Nanobody mutations against mimivirus N-glycosidase R617

The target is N-glycosidase R617 from Acanthamoeba polyphaga mimivirus.

Target sequence: METDKYVFFHGANKNQAGVHIFSQWFPVNFKEYLNGEEFAEYVSAEQYMMAHKALLFGDMFHFKKIMECSKQCKIKYLGRRVRNFNPTIWDKHKFDIVTEGNRLKFSQNPDLMKRLLETGNKTIVEASPSDKIWGIGLTAQQAVNIPENKWPGKNLLGKVLMKIREENQQ

Starting nanobody, numbered sequentially along the chain: ELQLVESGGGLVQAGGSLTVSCAASGRTSSIYRMGWSRQAPGKERELVAGITFDGRTNYADSVKGRFTISRDNAKNTLYLQMNSLKPEDTAMYYCAAARIYYDGGLIKIEYDYWGQGTQVTVSG

Here is the predicted structure of the unmutated complex.
């Protein structure tokens, strides 16, 4: 759903507006290089996020399992099982991790970058009724009837996407 | 704390073979890459072989085809099989381990754990 002020998205299922591409679960390949060498190739921004969660906590076992998996629900499940998890440390890094994963996703896929830039200066919103951190904790239909300052979620994924949009605008 | 102890060095004739070993103890589950480095008298330290946690290997051109790096996960032991040894392979051989860490929001890999070394001397 797109209004004059907002671009609402939820889920990776294809729709006419093409906003399904903004989901962490959208299937897309992109590579990460370290010291000029290919370090890893990812199948979604979710895989990048969960893989880097494992790396942050030194859990090479779950890093390997996450990289071997292509199903997003299992990737999320494996991310919940990362050993030595510390929520204070994770909260400190999670925004930057998700930003870098999406930066790679959009910079390596020009058709996706074009769609991101086409959102102009509208506020990009993850309308997830079940996620108050990365989304707003509401559906798009609920959110359009409520002032933005009353939305219960932080919309961190929307903020990541708008940050990347800004970095790539003239 | 992660500790690395090398063994198996010694004197060998040119054309011969030798295996050096590195026993890892402590927090070994966070290791991304292990490797062997060498330093001959009057020369800079040279990384000769590396192996990632998932078994991918790399070699310096000077040892390619003659040296084989391997790992026994059950024993937490790294090996370097050295064949067709030459006098120029004479050096102190060091085991090293690299962990992934975040610096300024980006990942980095550095060999930050080192053993004391084992001497390999190739005569003739």
């Amino acid at each position: 759903m797109e209004t004059d002020k907002y671009v609402f998205f939820h889920g990776a299922n294809k729709n006419q507006a093409g906003v399904h591409i903004f989901s962490q679960w959208f299937p897309v390949n992109f590579k990460e290089y370290l010291n000029g060498e290919e370090f890893a190739e990812y199948v979604s921004a979710e895989q990048y996020m969960m893989a880097h969660k494992a790396l942050l906590f030194g859990d090479m076992f779950h890093f390997k399992k996450i990289m071997e998996c292509s199903k997003q629900c299992k990737i999320k499940y494996l991310g919940r099982r990362v050993r030595n998890f510390n929520p204070t440390i994770w909260d400190k890094h999670k925004f930057d991790i998700v930003t870098e994963g999406n930066r790679l996703k959009f910079s390596q896929n020009p058709d996706l970058m074009k769609r991101l830039l086409e959102t102009g200066n509208k506020t990009i919103v993850e309308a997830s009724p079940s996620d108050k951190i990365w989304g707003i904790g509401l559906t798009a239909q609920q959110a359009v009837n409520i002032p933005e300052n009353k939305w219960p979620g932080k919309n961190l994924l929307g903020k990541v996407l708008m940050k990347i949009r800004e970095e790539n605008q003239q | 704390e992660l500790q690395l102890v090398e063994s198996g060095g010694g004197l060998v004739q040119a054309g011969g073979s030798l295996t050096v070993s590195c026993a890892a103890s402590g927090r070994t589950s966070s290791i991304y890459r292990m490797g062997w480095s060498r330093q001959a008298p009057g020369k800079e330290r040279e990384l000769v072989a590396g192996i990632t946690f998932d078994g991918r290997t790399n070699y310096a051109d000077s040892v390619k085809g003659r040296f084989t790096i391997s790992r026994d996960n059950a024993k937490n032991t790294l090996y370097l099989q050295m064949n067709s040894l030459k006098p120029e392979d004479t050096a102190m051989y060091y085991c090293a381990a690299a962990r992934i860490y975040y610096d300024g929001g980006l990942i980095k890999i550095e060999y930050d754990y080192w053993g004391q070394g084992t001497q390999v001397t190739v005569s003739g």

Every structure and binding outcome here comes from prediction, not measurement.

Is R56Y, in the binder's CDR2, harmful or helpful to the complex? Neither; it is predicted to be roughly neutral. Arg56 only grazes target Phe39, and the tyrosine finds no lasting partner, so little is lost or gained at this position. The starting design remains the incumbent, the best so far.

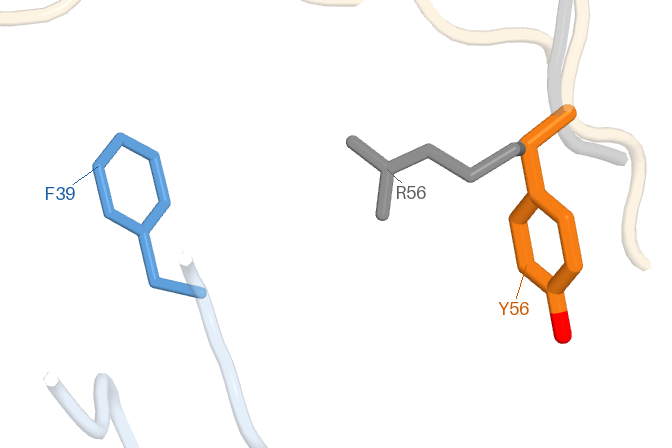
R56Y beside target Phe39, with the old side chain gray, the new one orange and target residues blue. Only one of the repeated predictions is pictured each time, with dashes for its possible hydrogen bonds; some don't hold up in repeat predictions, and the text doesn't count them.

How does predicted affinity change with S29F and S30N in CDR1 plus I107F and I109Y in CDR3? It falls sharply. Both isoleucines lie against target Leu34 and Phe39. Their larger replacements reach additional residues, but the binder shifts and its Phe53 leaves target Met60 and Lys64. Crowding is plausible, though no single mutation can be blamed.

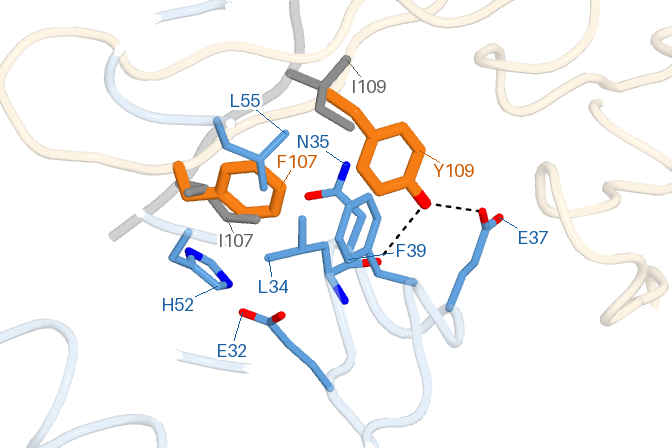
I107F and I109Y near target Leu34, Glu37, Phe39 and His52.

Is the CDR1 mutant Y32V going to bind worse? Yes, far worse in the prediction. Tyr32 rests on target Phe39 and Met60, and with valine the binder cannot be placed reliably. The smaller side chain may be unable to bridge that hydrophobic surface in this design.

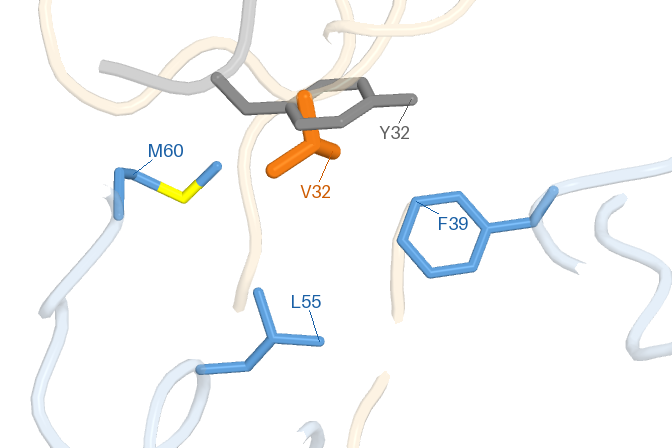
Y32V with target Phe39, Leu55 and Met60.

Does the CDR3 mutant I109L outperform the incumbent? Yes, it is predicted to bind better, and is carried forward. Leucine keeps target Leu34 but gives up Phe39, while binder Leu106 gains contact with target Glu100. Moving the side chain's branch point preserves size and hydrophobicity, and may let the loop settle more comfortably.

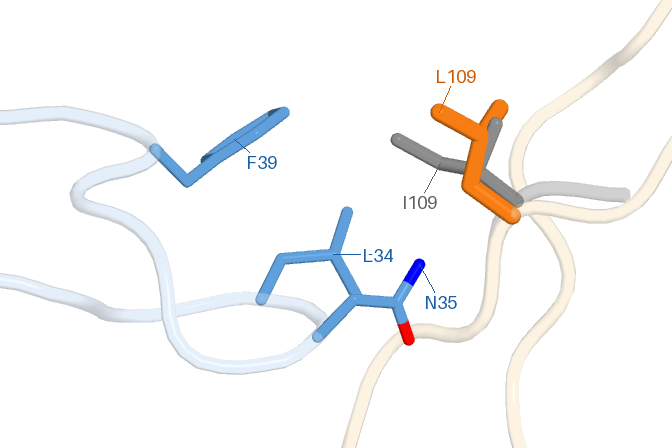
I109L with target Leu34, Asn35 and Phe39.

What is S29E, in CDR1, likely to do to binding? It is predicted to enhance it slightly, and joins I109L in the incumbent. Ser29 makes a backbone hydrogen bond with target Met60, whereas glutamate only brushes target Gly58, Met60, Arg83 and Asn84. Attraction to the positive Arg83 may help, but no salt bridge appears.

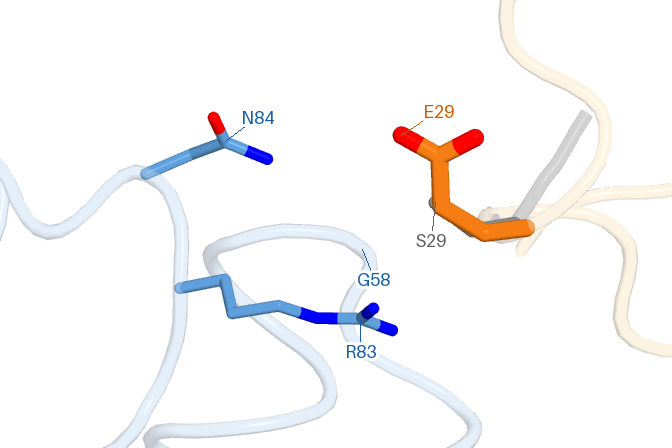
S29E with target Gly58, Arg83 and Asn84.

Is binding preserved with T28I, Y32V, R56Y and I100V, spread over all three CDRs? No, predicted binding is greatly reduced. Val32 retains target Phe39 and Met60, but Ile28 and Tyr56 find no stable partners. The shorter Val100 loses target Leu55, and binder Ile107 loses target Phe39. Thinner hydrophobic packing may be responsible.

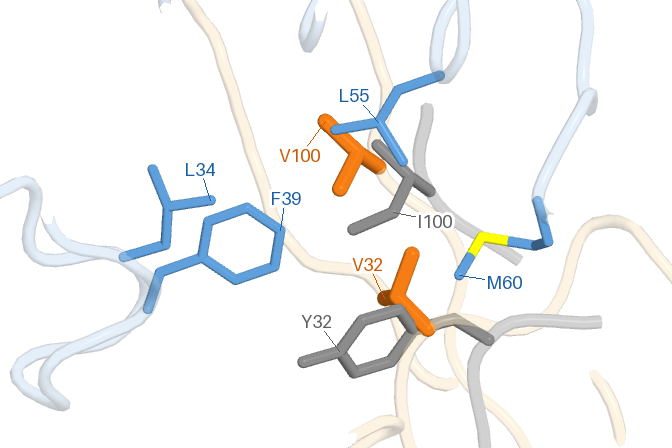
Y32V and I100V with target Leu34, Phe39, Leu55 and Met60.

Is Y32V alone harmful or helpful to the present incumbent? Harmful, according to the prediction. Valine still meets target Phe39 and Met60, but the binder moves. Its Arg33 gains a salt bridge to target Glu37, while its Arg27, Ser30 and Ile100 lose contacts with target Phe57, Gly58 and Leu55, respectively. The exchange appears unfavorable.

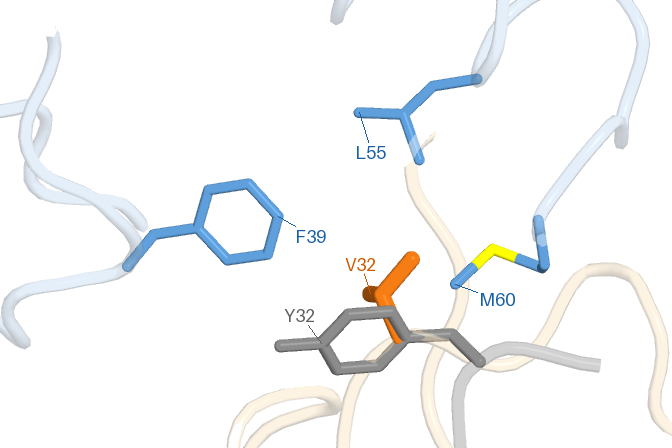
Y32V beside target Phe39, Leu55 and Met60.

What happens to predicted affinity with S30N in CDR1 and Y101V, L106G and I107F in CDR3? It falls. Asn30 keeps target Gly58, and position 101 stays disengaged. Gly106 loses target Glu100, while Phe107 trades target Glu32, Leu34 and Phe39 for the helical Leu55, Leu56 and Ile97. The binder shifts and its Tyr102 loses hydrogen bonds to target His52, which suggests a displaced CDR3.

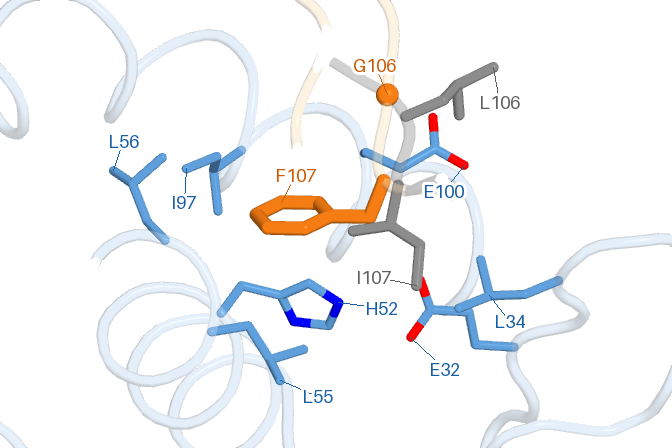
I107F and L106G near target Leu34, His52, Leu55 and Glu100.

Will I107F by itself make binding worse? Yes, it is predicted to be far worse. Phenylalanine touches the same target residues as isoleucine: Glu32, Leu34, Phe39 and His52. Elsewhere, binder Phe53 loses target Lys64 and binder Leu106 loses target Glu100. The ring may fit poorly between strand and helix, although its own contacts do not explain the drop.

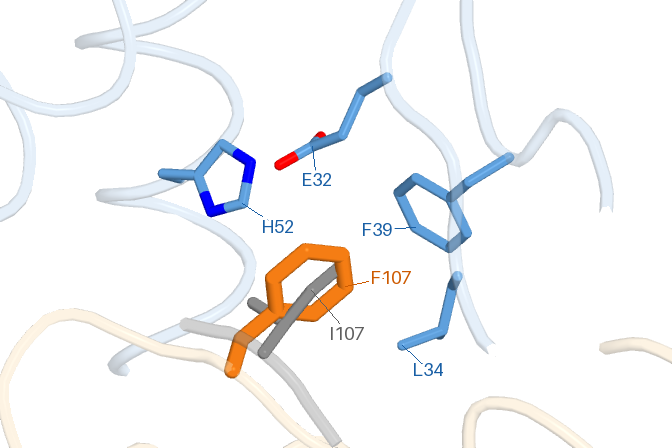
I107F with target Glu32, Leu34, Phe39 and His52.

Does the mutant combining T28I, E29S, Y32V and R56Y outperform the incumbent? Yes, predicted binding improves, and it takes over, keeping I109L and restoring Ser29. The binder repositions, and where Arg56 had no stable partner, Tyr56 lies along the target strand from Glu38 to Glu41, hydrogen bonding to Glu38. Val32 adds target Leu55 to Phe39 and Met60, binder Arg33 forms a salt bridge with target Glu37, and Ile28 stays disengaged.

Neither Y32V nor R56Y helps alone in the earlier designs, so the mutations seem to depend on their surroundings. The earlier mutant sharing Ile28, Val32 and Tyr56 differs only in having Glu29 and Val100, so one or both of those positions matter.

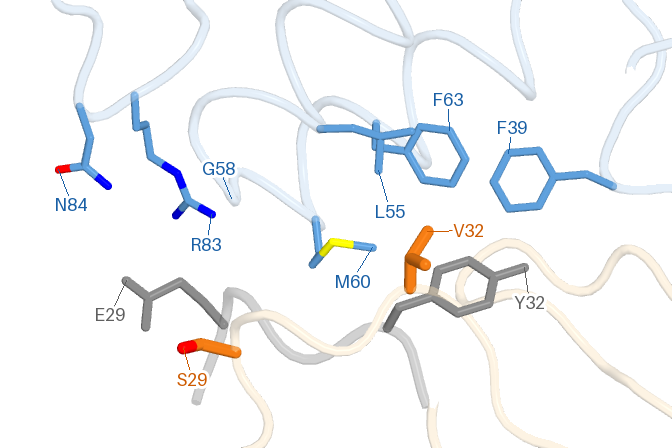
Y32V and E29S near target Phe39, Leu55, Met60 and Arg83.

What is L109Y, in CDR3, likely to do to binding? It is expected to diminish it greatly. Leu109 sits against target Leu34, Asn35 and Phe39. Tyrosine adds hydrogen bonds to target Asn35 and Glu37 but loses Phe39, and binder Val32 and Thr52 also lose packing. The polar gains apparently cannot pay for accommodating a large ring.

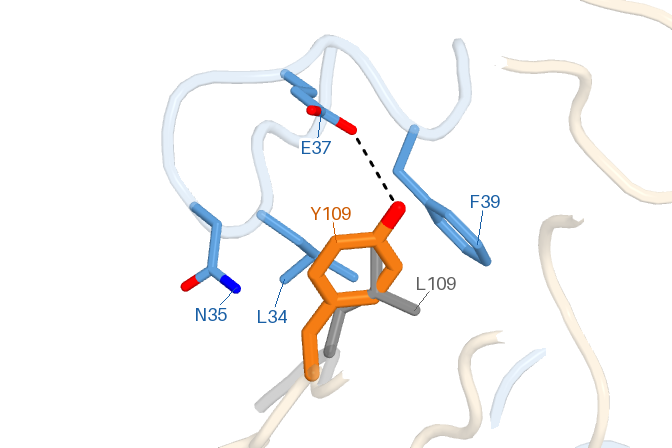
L109Y with target Leu34, Asn35, Glu37 and Phe39.

Does binding survive T52M and F53D in CDR2 together with I100M and I107F in CDR3? No, it is much reduced in the model. Phe53 covers target Met60 and Lys64, whereas the short, charged aspartate holds neither. Met100 keeps target Leu55, and Met52 and Phe107 add contacts, but the binder shifts and its Arg33 loses the salt bridge. I107F is a suspect from its earlier result, though the effects cannot be separated here.

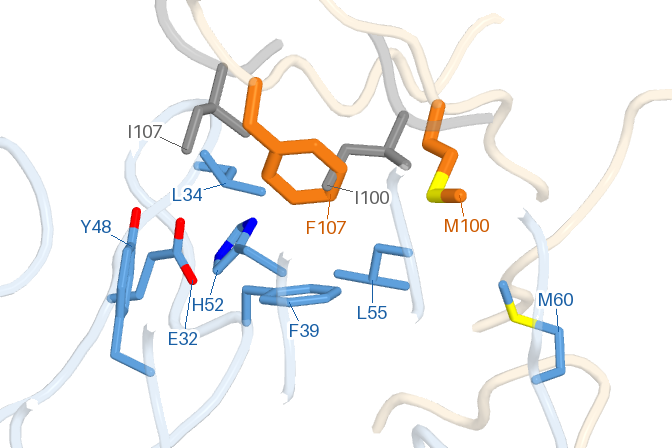
I107F and I100M near target Leu34, Phe39, His52 and Leu55.

Is I107L, in CDR3, harmful or helpful? It is predicted to be very harmful. Leucine keeps target Leu34 and His52 and adds Leu55, but the binder moves, and its Val32, Leu47 and Thr52 lose target Leu55, Glu37 and Phe39, respectively. Since size is unchanged, isoleucine's branching near the backbone probably matters. The same swap that helps at position 109 hurts here.

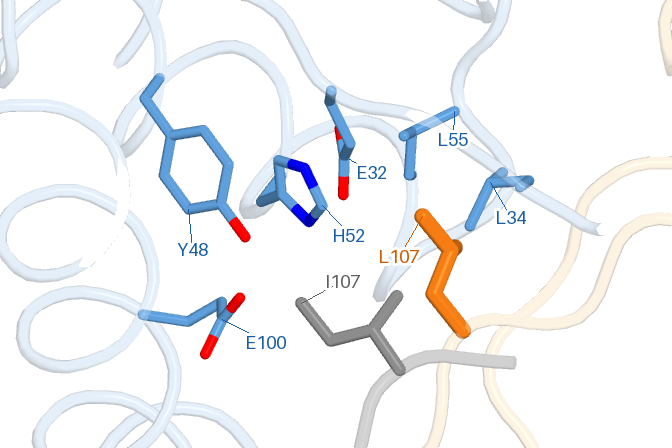
I107L near target Leu34, His52 and Leu55.

How does predicted affinity respond to Y56R in CDR2 with R99Q, Y101V and I107L in CDR3? It falls steeply. Arg56 forms salt bridges with target Glu38 and Glu41 but surrenders the tyrosine's packing against Phe39 and Ala40. Binder positions 99 and 101 have no lasting contacts before or after. Because I107L is damaging alone, the cost of arginine remains uncertain.

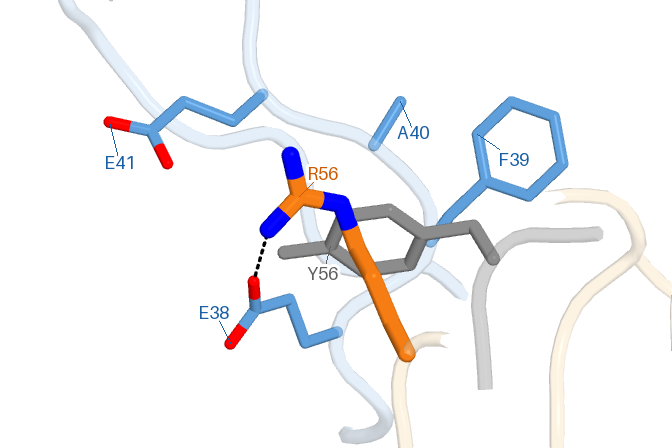
Y56R with target Glu38, Phe39, Ala40 and Glu41.

Is the CDR3 mutant G105Y going to bind worse? Yes, computed binding is far worse. Gly105 merely skims target Asp96, while tyrosine reaches target His93. The binder is repositioned, with its Val32, Thr52 and Phe53 losing target Leu55, Phe39 and Met60, respectively. The loop may need glycine's small size or backbone flexibility.

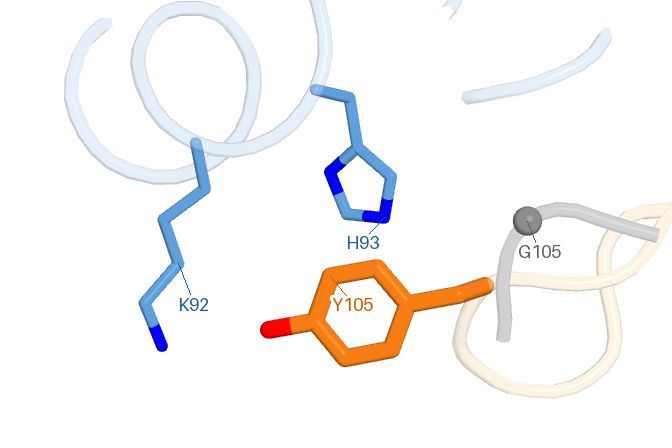
G105Y near target Lys92 and His93, with the old binder laid onto the new pose.

Does the CDR2 mutant Y56W outperform the incumbent? No, it is predicted to underperform by a wide margin. Tryptophan still touches target Glu38 but loses the hydrogen bond and the packing along Phe39, Ala40 and Glu41. Aromatic character alone seems insufficient, as tyrosine's narrower ring and hydroxyl appear to suit this strand better.

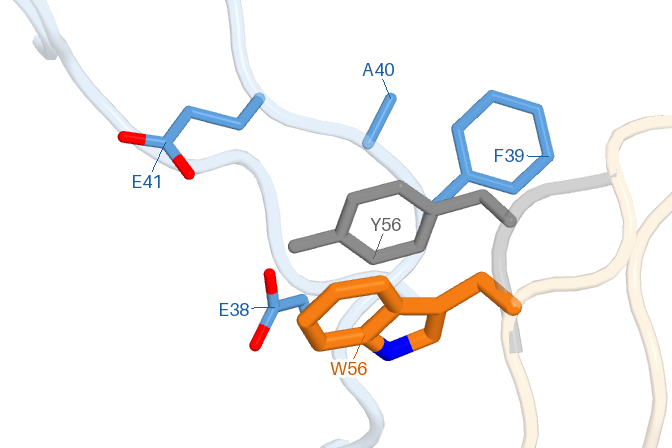
Y56W with target Glu38, Phe39, Ala40 and Glu41.

What are S29V, V32Y, Y56R and I107H, across the three CDRs, likely to do to binding? They are predicted to diminish it greatly. The incumbent's Val32, Tyr56 and Ile107 all pack against the target, and replacing them together may remove too much support. The mutant has no reliable placement, so its contacts cannot settle the cause.

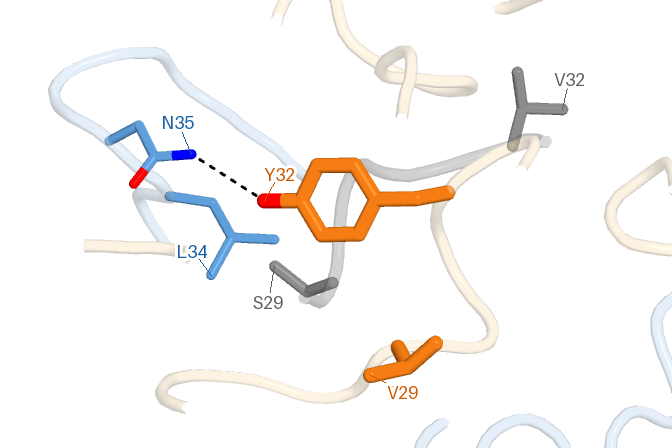
V32Y and S29V with target Leu34 and Asn35, with the old binder laid onto the new pose.

The best design overall carries T28I, Y32V, R56Y and I109L. It has a confidently modelled interface and is predicted to bind far better than the start.

Final sequence: ELQLVESGGGLVQAGGSLTVSCAASGRISSIVRMGWSRQAPGKERELVAGITFDGYTNYADSVKGRFTISRDNAKNTLYLQMNSLKPEDTAMYYCAAARIYYDGGLIKLEYDYWGQGTQVTVSG

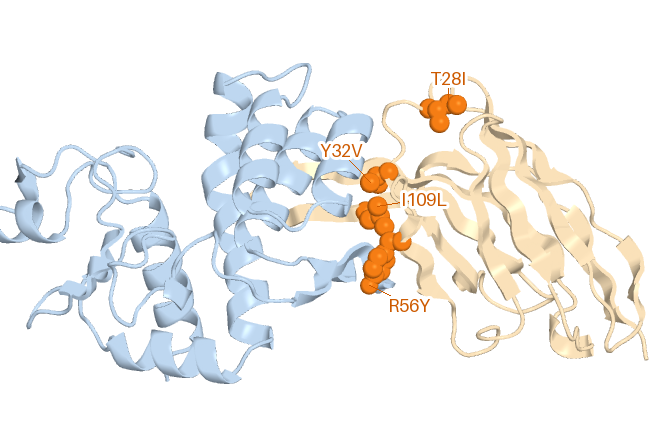
The final complex, with the target pale blue, the binder pale orange and side chains that differ from the start as orange spheres.

The predictions favor a binder that covers target Leu34, Phe39, Leu55 and Met60 with closely fitting hydrophobic side chains: isoleucine at 100 and 107, leucine at 109, phenylalanine at 53 and, in the final combination, valine at 32. Polar contacts border this patch. Binder Tyr102 hydrogen bonds to target His52, binder Arg33 and Tyr111 engage target Glu37, and binder Tyr56 follows the strand from target Glu38 to Glu41. Of these polar contributors, only position 56 is tested by mutation.

The predictions disfavor phenylalanine or leucine at binder position 107, tyrosine at 105 or 109, and tryptophan at 56. They favor keeping Val32 and Tyr56 together with Ser29 and Ile100, and avoiding extra local contacts that come at the expense of packing elsewhere.